# Side-chain replacements in a minibinder against a Streptomyces PIN domain-containing protein

The target was a PIN domain-containing protein from Streptomyces.

Target sequence: MADTSAVLAGYHQADPDHKAARDVLDAAPTLIMSPLVLAELDHLGRERMGYRTAMSMLDELQQKMAQGRLVVPELTSLDIERAQKIRKHYADLMLDLADATTVVLSATWQTTYVFTLDKRDFLALRPLGPHNSHFTLLPVGIRARTPSTQRQPRRPRRPRR

Starting minibinder sequence: QYREYVADVPKAKYKNDPIALGRLLLAQSEVLAEILGIASVDDFIAALENDDDVDFDVVFEYDDGEELTLAEVKKYLQIVANQ

Modelled complex:
């Protein structure tokens, strides 16, 4: 799933995360993006990078869509209902609708990978579907994991003190 | 409560590029330190080494499931610090 923060960084050369975000954009075989994220990219792109750069970004995103490398699915009334339930369940995160529709679409498209720089929110959010799932954040490659009392540590147990 | 994180490393891209690997591990450690409320990467690594009443653990691993040891992580972080 592609989120606004990371995609924008991939087009904004002055962003500290530009190179890492660009690498994901270039390497990913298929990205999935909420239509609300596409709208945010236009708005924030024009604000932060200027109109001409934002137009060029949107032209490239459209070319990726034509090539099947970017999918922008339709949002249904049911998708919005599910998104609002997520926002109410995670009220303390104060999620916007774009974030919530990203979580809904991740379940529809059966992925737990999120291309985002918004690490706090997506590490706290849970994927819809299987219990104990967590989002994996790109480009940084971090995910949370639910501890298990039956699971052995990967590193040897060491003495305390 | 006890928190567990995994830092994933793409093996094909990084296994033969110790500077790029060190930069990735540094970026991962900076994010994890921030999330965990730890002031620096050095303090984050020290907390992992000493298990000093911390309520978290972090595993660094390649995408094939091979784990990077904390000694290896420190080695690559030192390589980047010397740049």
């Amino acid at each position: 799933m592609a989120d606004t923060s990371a995609v924008l960084a991939g087009y904004h050369q002055a962003d500290p995360d530009h190179k890492a975000a660009r690498d994901v954009l270039d390497a990913a075989p298929t990205l999935i993006m909420s239509p609300l994220v596409l709208a945010e990219l236009d708005h924030l792109g024009r604000e932060r990078m200027g109109y001409r750069t934002a137009m060029s970004m949107l032209d490239e995103l459209q070319q990726k869509m034509a090539q099947g490398r970017l999918v922008v699915p339709e949002l249904t009334s049911l998708d919005i209902e599910r998104a609002q339930k997520i926002r109410k369940h995670y009220a303390d995160l104060m999620l916007d609708l774009a974030d919530a529709t990203t979580v809904v679409l991740s379940a529809t498209w059966q992925t737990t990978y999120v291309f985002t720089l918004d690490k706090r929110d997506f590490l706290a959010l849970r994927p819809l579907g299987p219990h104990n799932s967590h989002f994996t954040l790109l480009p940084v490659g971090i995910r949370a994991r639910t501890p298990s009392t039956q699971r052995q540590p990967r590193r040897p147990r060491r003495p305390r003190r | 409560q006890y928190r567990e994180y995994v830092a994933d490393v793409p093996k094909a891209k990084y296994k033969n590029d110790p500077i790029a690997l060190g930069r990735l591990l540094l970026a991962q450690s900076e994010v994890l330190a921030e999330i965990l409320g730890i002031a620096s990467v050095d303090d984050f690594i020290a907390a992992l080494e000493n298990d000093d009443d911390v309520d978290f653990d972090v595993v660094f691993e390649y995408d094939d499931g091979e784990e990077l040891t904390l000694a290896e992580v420190k080695k690559y972080l030192q390589i980047v610090a010397n740049q």

All structures here were modeled rather than measured, so every effect on binding is a prediction.

## Val31 to Ala

Replacing Val31 with Ala, in the binder's second helix, made predicted binding much stronger than in the starting design. The valine had rested against the target's Lys119, Val140 and Ile142, whereas alanine touched only Lys119. Since less contact gave a better result, the branched side chain may have been too bulky for the helix to settle comfortably. This variant became the parent, the design on which further replacements were made.

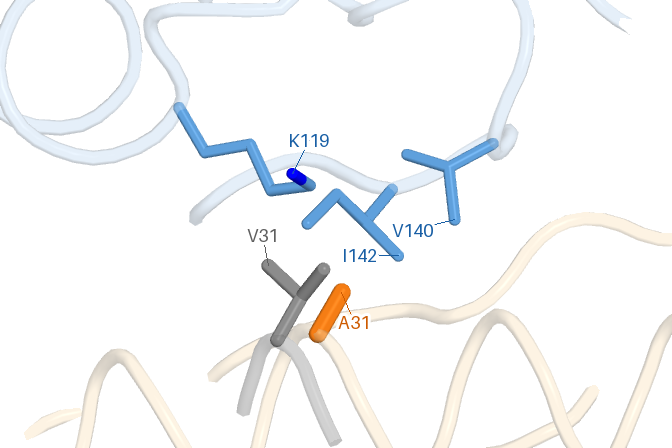
Val31 to Ala beside Lys119, Val140 and Ile142, with the old side chain in gray, the new one in orange and target residues in blue. Dashes in these pictures mark polar contacts in a single prediction; a bond that most other predictions lack is treated as absent in the text.

## Ala31 to Glu

The Ala31 to Glu variant underperformed the parent in silico. Glutamate formed a salt bridge with the target's Lys119 and reached Val140 and Ile142, but the binder shifted. Its Gln28 lost contact with target Ile142, while its Asp57 picked up a salt bridge to target Arg145. The new charge pairs apparently could not pay for fitting a longer, charged side chain against hydrophobic residues. Ala31 stayed.

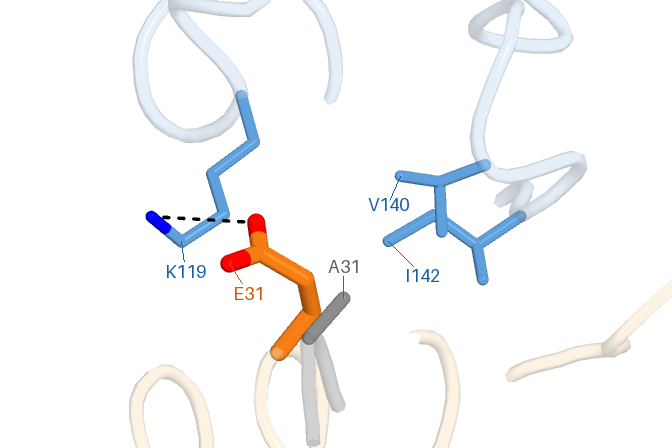
Ala31 to Glu, shown with target residues Lys119, Val140 and Ile142.

## Gln1 to Gly

Changing Gln1 to Gly left predicted binding about the same. Neither residue made a lasting contact with the target from the binder's N-terminal loop, so there was little to lose or gain. The parent was kept.

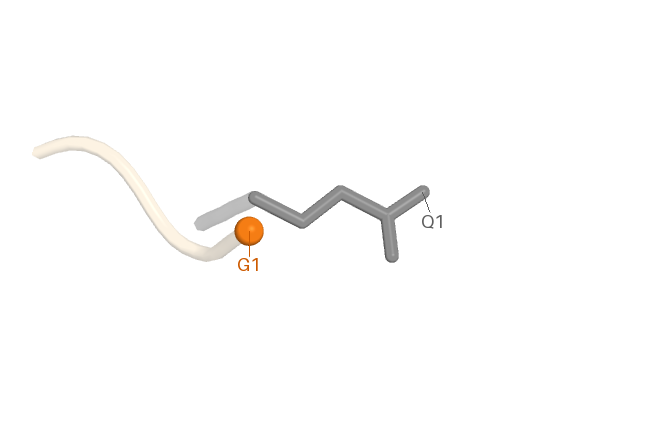
Gln1 to Gly, with no target residue near enough to draw.

## Gln28 to Ser

With Gln28 changed to Ser, the design was expected to be a much weaker binder. In the parent, this second-helix glutamine hydrogen-bonded to the backbone of target Val140 and lay against Val140 and Ile142. Serine kept the hydrogen bond but lost the packing, and the binder moved. A hydrogen bond alone evidently was not enough, perhaps because the short side chain could make it only from a less favorable position. Gln28 was retained.

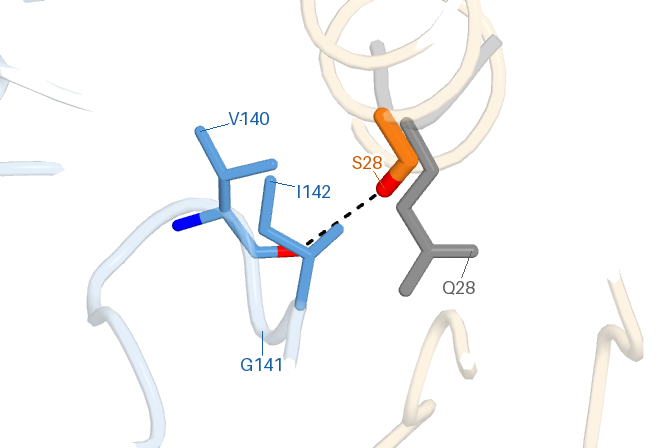
Gln28 to Ser near the target's Val140, Gly141 and Ile142.

## Val6 to Tyr

Predicted binding was far weaker after the replacement of Val6 with Tyr in the binder's first strand. Like valine, tyrosine made a backbone-to-backbone hydrogen bond with target Arg143 and lay against Arg143 and Arg145. The contact lost was nearby, between binder Glu4 and target Pro147. That hardly explains so large a drop, though the ring may have disturbed the fit of the paired strands. The parent kept Val6.

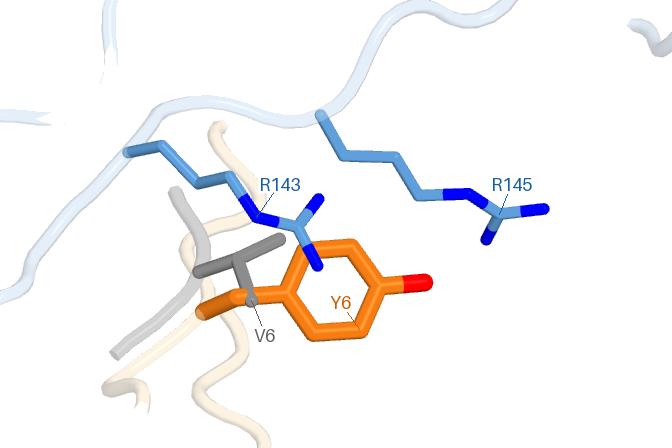
Val6 to Tyr with the target's Arg143 and Arg145.

## Glu67 to Pro

The Glu67 to Pro variant performed about as well as the parent in silico. This binder loop position had no persistent target contact before or after, and it seemed to tolerate proline's restricted backbone. The replacement was not carried forward.

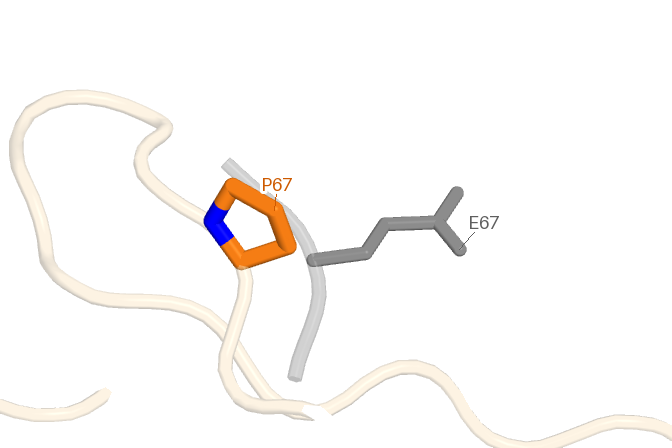
Glu67 to Pro, with no target residue within drawing range.

## Val6 to Trp

Changing Val6 to Trp gave a design expected to bind far more weakly. The backbone hydrogen bond to target Arg143 survived, as did the packing against Arg143 and Arg145, but the binder shifted. Its Glu4 lost target Pro147, and its Glu61 lost a salt bridge to Arg143. Together with the tyrosine result, this suggested that the site between the arginines suited a compact, strand-favoring residue better than an aromatic ring. Valine stayed.

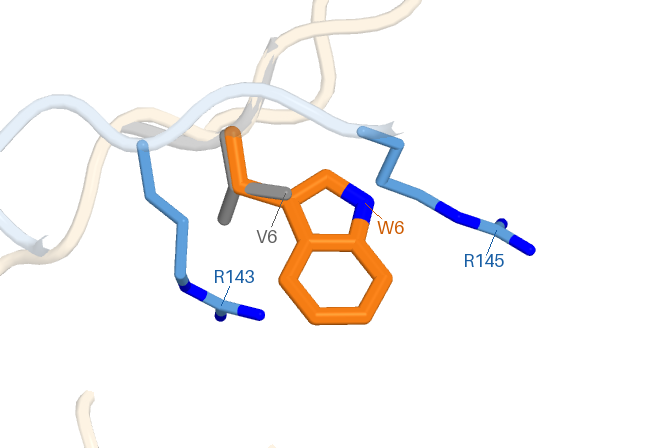
Val6 to Trp alongside target residues Arg143 and Arg145.

## Tyr5 to Pro

Replacing Tyr5 with Pro caused the variant to underperform badly in silico. In the parent, this first-strand tyrosine lay against the target's Leu123 and Ala144. The variant could not be placed reliably on the target, so its contacts were unknown. Proline lacks a backbone NH and fits poorly within a beta strand, so it plausibly disrupted the strand as well as removing the ring. Tyr5 was kept.

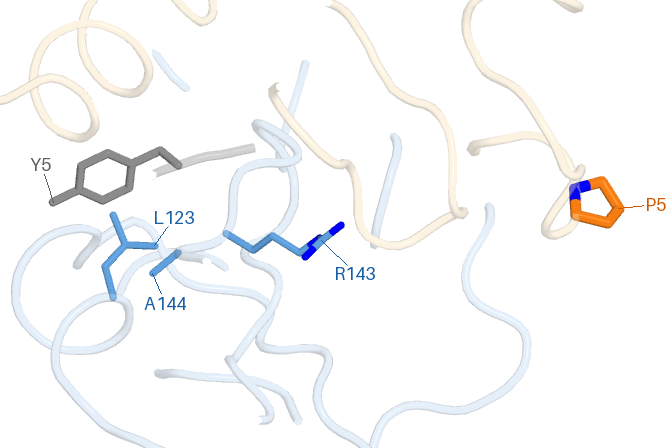
Tyr5 to Pro, overlaid on the parent's pose, with target residues Leu123, Arg143 and Ala144.

## Ala31 to Arg

For Ala31 to Arg, predicted binding was much weaker. Arginine gave up alanine's contact with target Lys119 and leaned on Val140 and Ile142 instead. The binder moved, and its Gln28 again lost Ile142. Repulsion from Lys119 may have contributed, but valine and glutamate had also done worse than alanine, making limited room the simplest shared explanation. Ala31 remained.

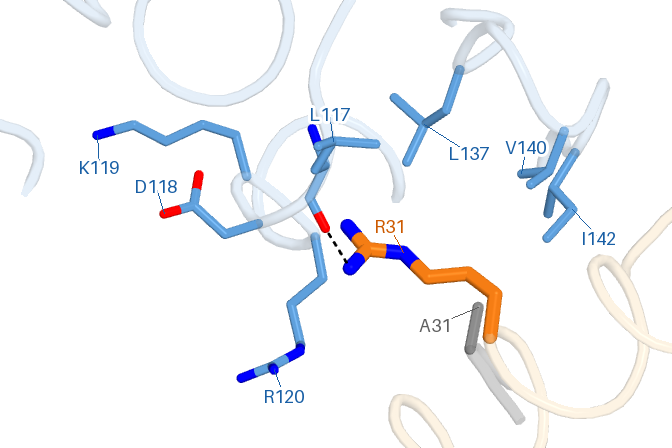
Ala31 to Arg among target residues including Lys119, Arg120, Val140 and Ile142.

## Gln28 to Met

The Gln28 to Met variant was expected to be a far weaker binder than the parent. Methionine touched the target's Val140 and Gly141, but it no longer reached Ile142 and could not donate a hydrogen bond to the Val140 backbone. Serine had offered the bond without the packing, and methionine offered packing without the bond, so the position appeared to need both. Glutamine was left in place.

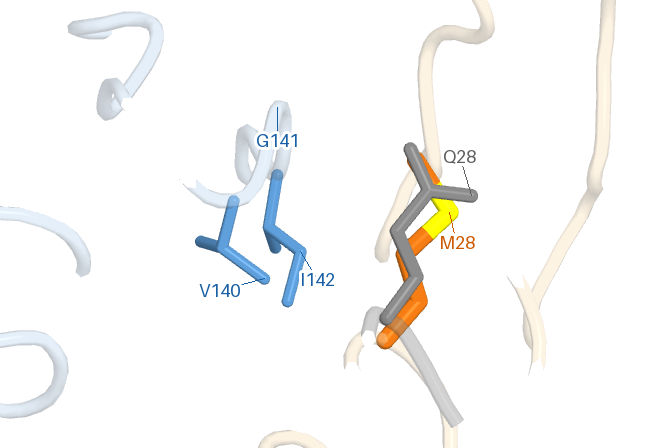
Gln28 to Met next to Val140, Gly141 and Ile142 of the target.

## Glu61 to Leu

With Glu61 changed to Leu in the binder's second strand, the variant outperformed the parent in silico. Glutamate had formed a salt bridge with target Arg143, which leucine only grazed. Meanwhile binder Asp8, a salt-bridge partner of Arg143 in the starting design, gained packing against it. The arginine may have settled better against Asp8 without a competing carboxylate, although the contacts did not establish the cause. This variant, carrying Ala31 and Leu61, became the parent.

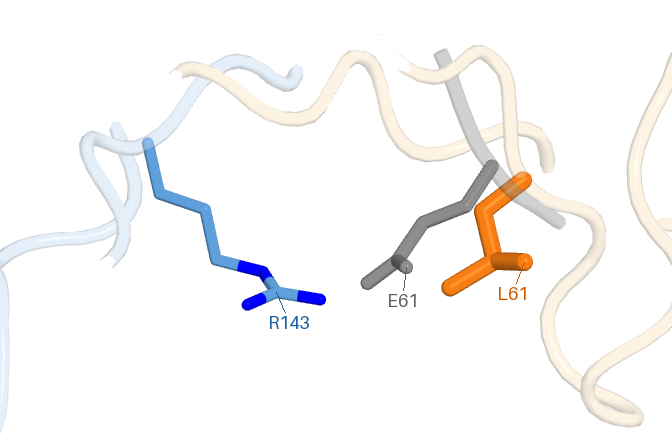
Glu61 to Leu beside the target's Arg143.

## Val59 to Thr

Predicted binding was essentially unchanged by replacing Val59 with Thr, also in the second strand. Valine had just brushed target Arg145, and the similarly shaped threonine hydrogen-bonded to it. Such a bond may gain little when water can satisfy the same groups. The parent kept Val59.

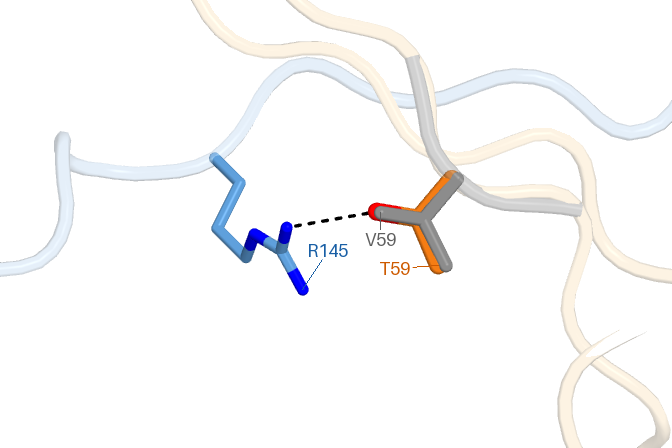
Val59 to Thr beside the target's Arg145.

## Gln28 to Tyr

Changing Gln28 to Tyr made predicted binding far weaker. No dependable bound arrangement emerged, so there were no new contacts to compare with glutamine's hydrogen bond and packing around target Val140. A rigid ring was probably too large to take over that role. Gln28 stayed.

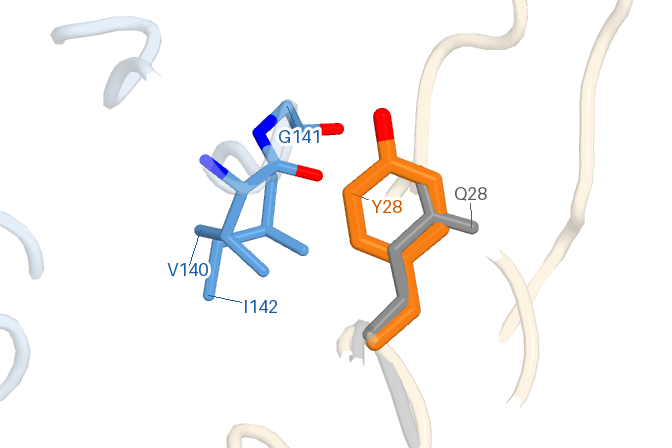
Gln28 to Tyr, superimposed on the parent's pose, with target residues Val140, Gly141 and Ile142.

## Glu4 to Arg

The Glu4 to Arg variant was expected to be a weaker binder. This first-strand position kept its backbone hydrogen bond with target Arg145 and its packing against Arg145 and Pro147. However, the salt bridge to Arg145 gave way to two positive charges close together. With the other contacts preserved, charge reversal was the likely cause, and Glu4 was retained.

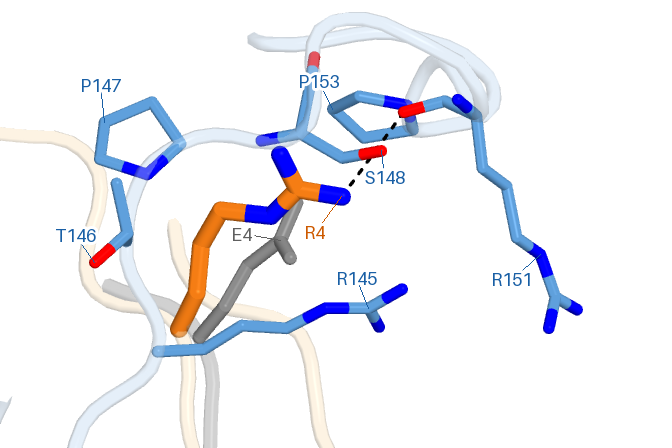
Glu4 to Arg with nearby target residues including Arg145, Pro147 and Arg151.

## Asp52 to His

Replacing Asp52 with His made no appreciable difference in silico. The aspartate, in a binder loop, had only skimmed target Pro156, and histidine made no consistent contact. Elsewhere, binder Tyr2 came to rest against target Arg151 without evident benefit. The parent was unchanged.

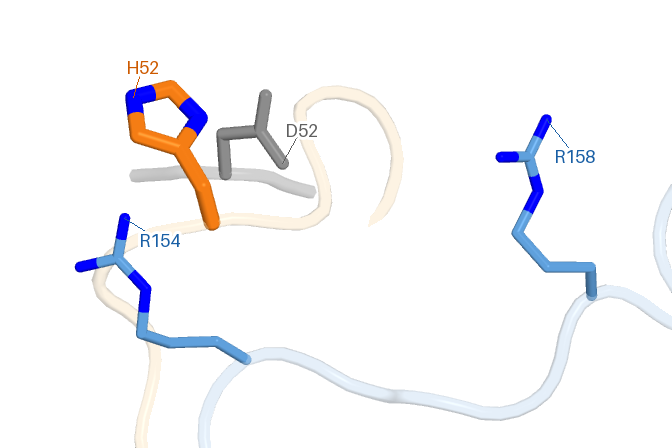
Asp52 to His, shown with the target's Arg154 and Arg158.

## Ala27 to Tyr

Predicted binding was stronger when Ala27, in the second helix, was changed to Tyr. Alanine had scarcely reached target Val140. Tyrosine lay against the target's Asp17, Ala20, Pro139 and Val140 and hydrogen-bonded to Asp17. The binder shifted and its Gln28 lost target Ile142, showing that those changes were not always costly. The ring probably filled unused space, covering hydrophobic surface while offering its hydroxyl to the aspartate. The replacement was kept.

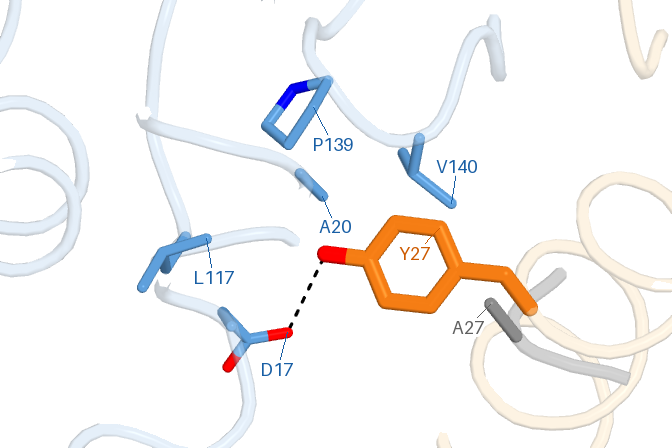
Ala27 to Tyr with target residues Asp17, Ala20, Leu117, Pro139 and Val140.

## The resulting design

The best design overall combined Val31 to Ala, Glu61 to Leu and Ala27 to Tyr. It was expected to be a much stronger binder than the starting design, and its interface was modeled with confidence.

Final sequence: QYREYVADVPKAKYKNDPIALGRLLLYQSEALAEILGIASVDDFIAALENDDDVDFDVVFLYDDGEELTLAEVKKYLQIVANQ

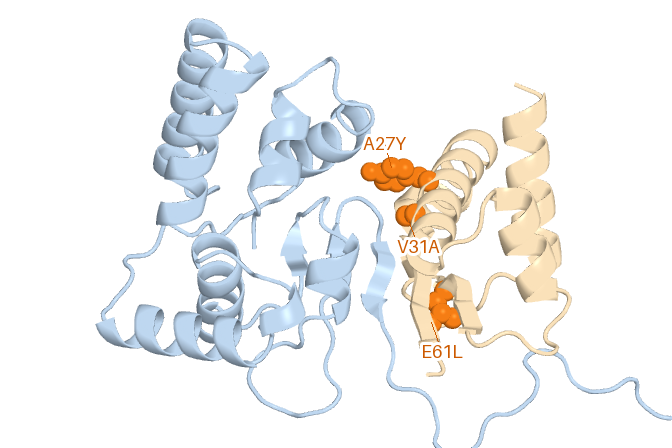
The final complex, with the target in pale blue, the binder in pale orange and the side chains that differed from the start as orange spheres.

## What this target wants from a binder

The predictions favored a binder strand paired with the target's Gly141 to Arg145 stretch through backbone hydrogen bonds from positions 4, 6 and 8. Acidic Glu4 and Asp8 matched target Arg145 and Arg143, compact Val6 sat between those arginines, and Tyr5 covered target Leu123 and Ala144. Arginine at 4, proline at 5 and large aromatics at 6 were all disfavored.

On the binder's second helix, the predictions favored tyrosine at 27 to reach target Asp17 and Pro139, glutamine at 28 to both hydrogen-bond and pack with target Val140, and a small alanine at 31 against target Lys119. Larger residues at 31 and every alternative tried at 28 were predicted to weaken binding. Binder Leu32 and Ile35 supplied hydrophobic contact with target Ile142 and Leu123, and binder Asp57 paired with target Arg154, though these positions were never varied.

Extra polar contacts were no guarantee of better predicted binding: leucine was favored over a salt-bridging glutamate at binder position 61, and a new hydrogen bond at 59 was neutral. The replacements tried at binder loop positions 1, 52 and 67, which had little or no target contact, left the predictions about the same.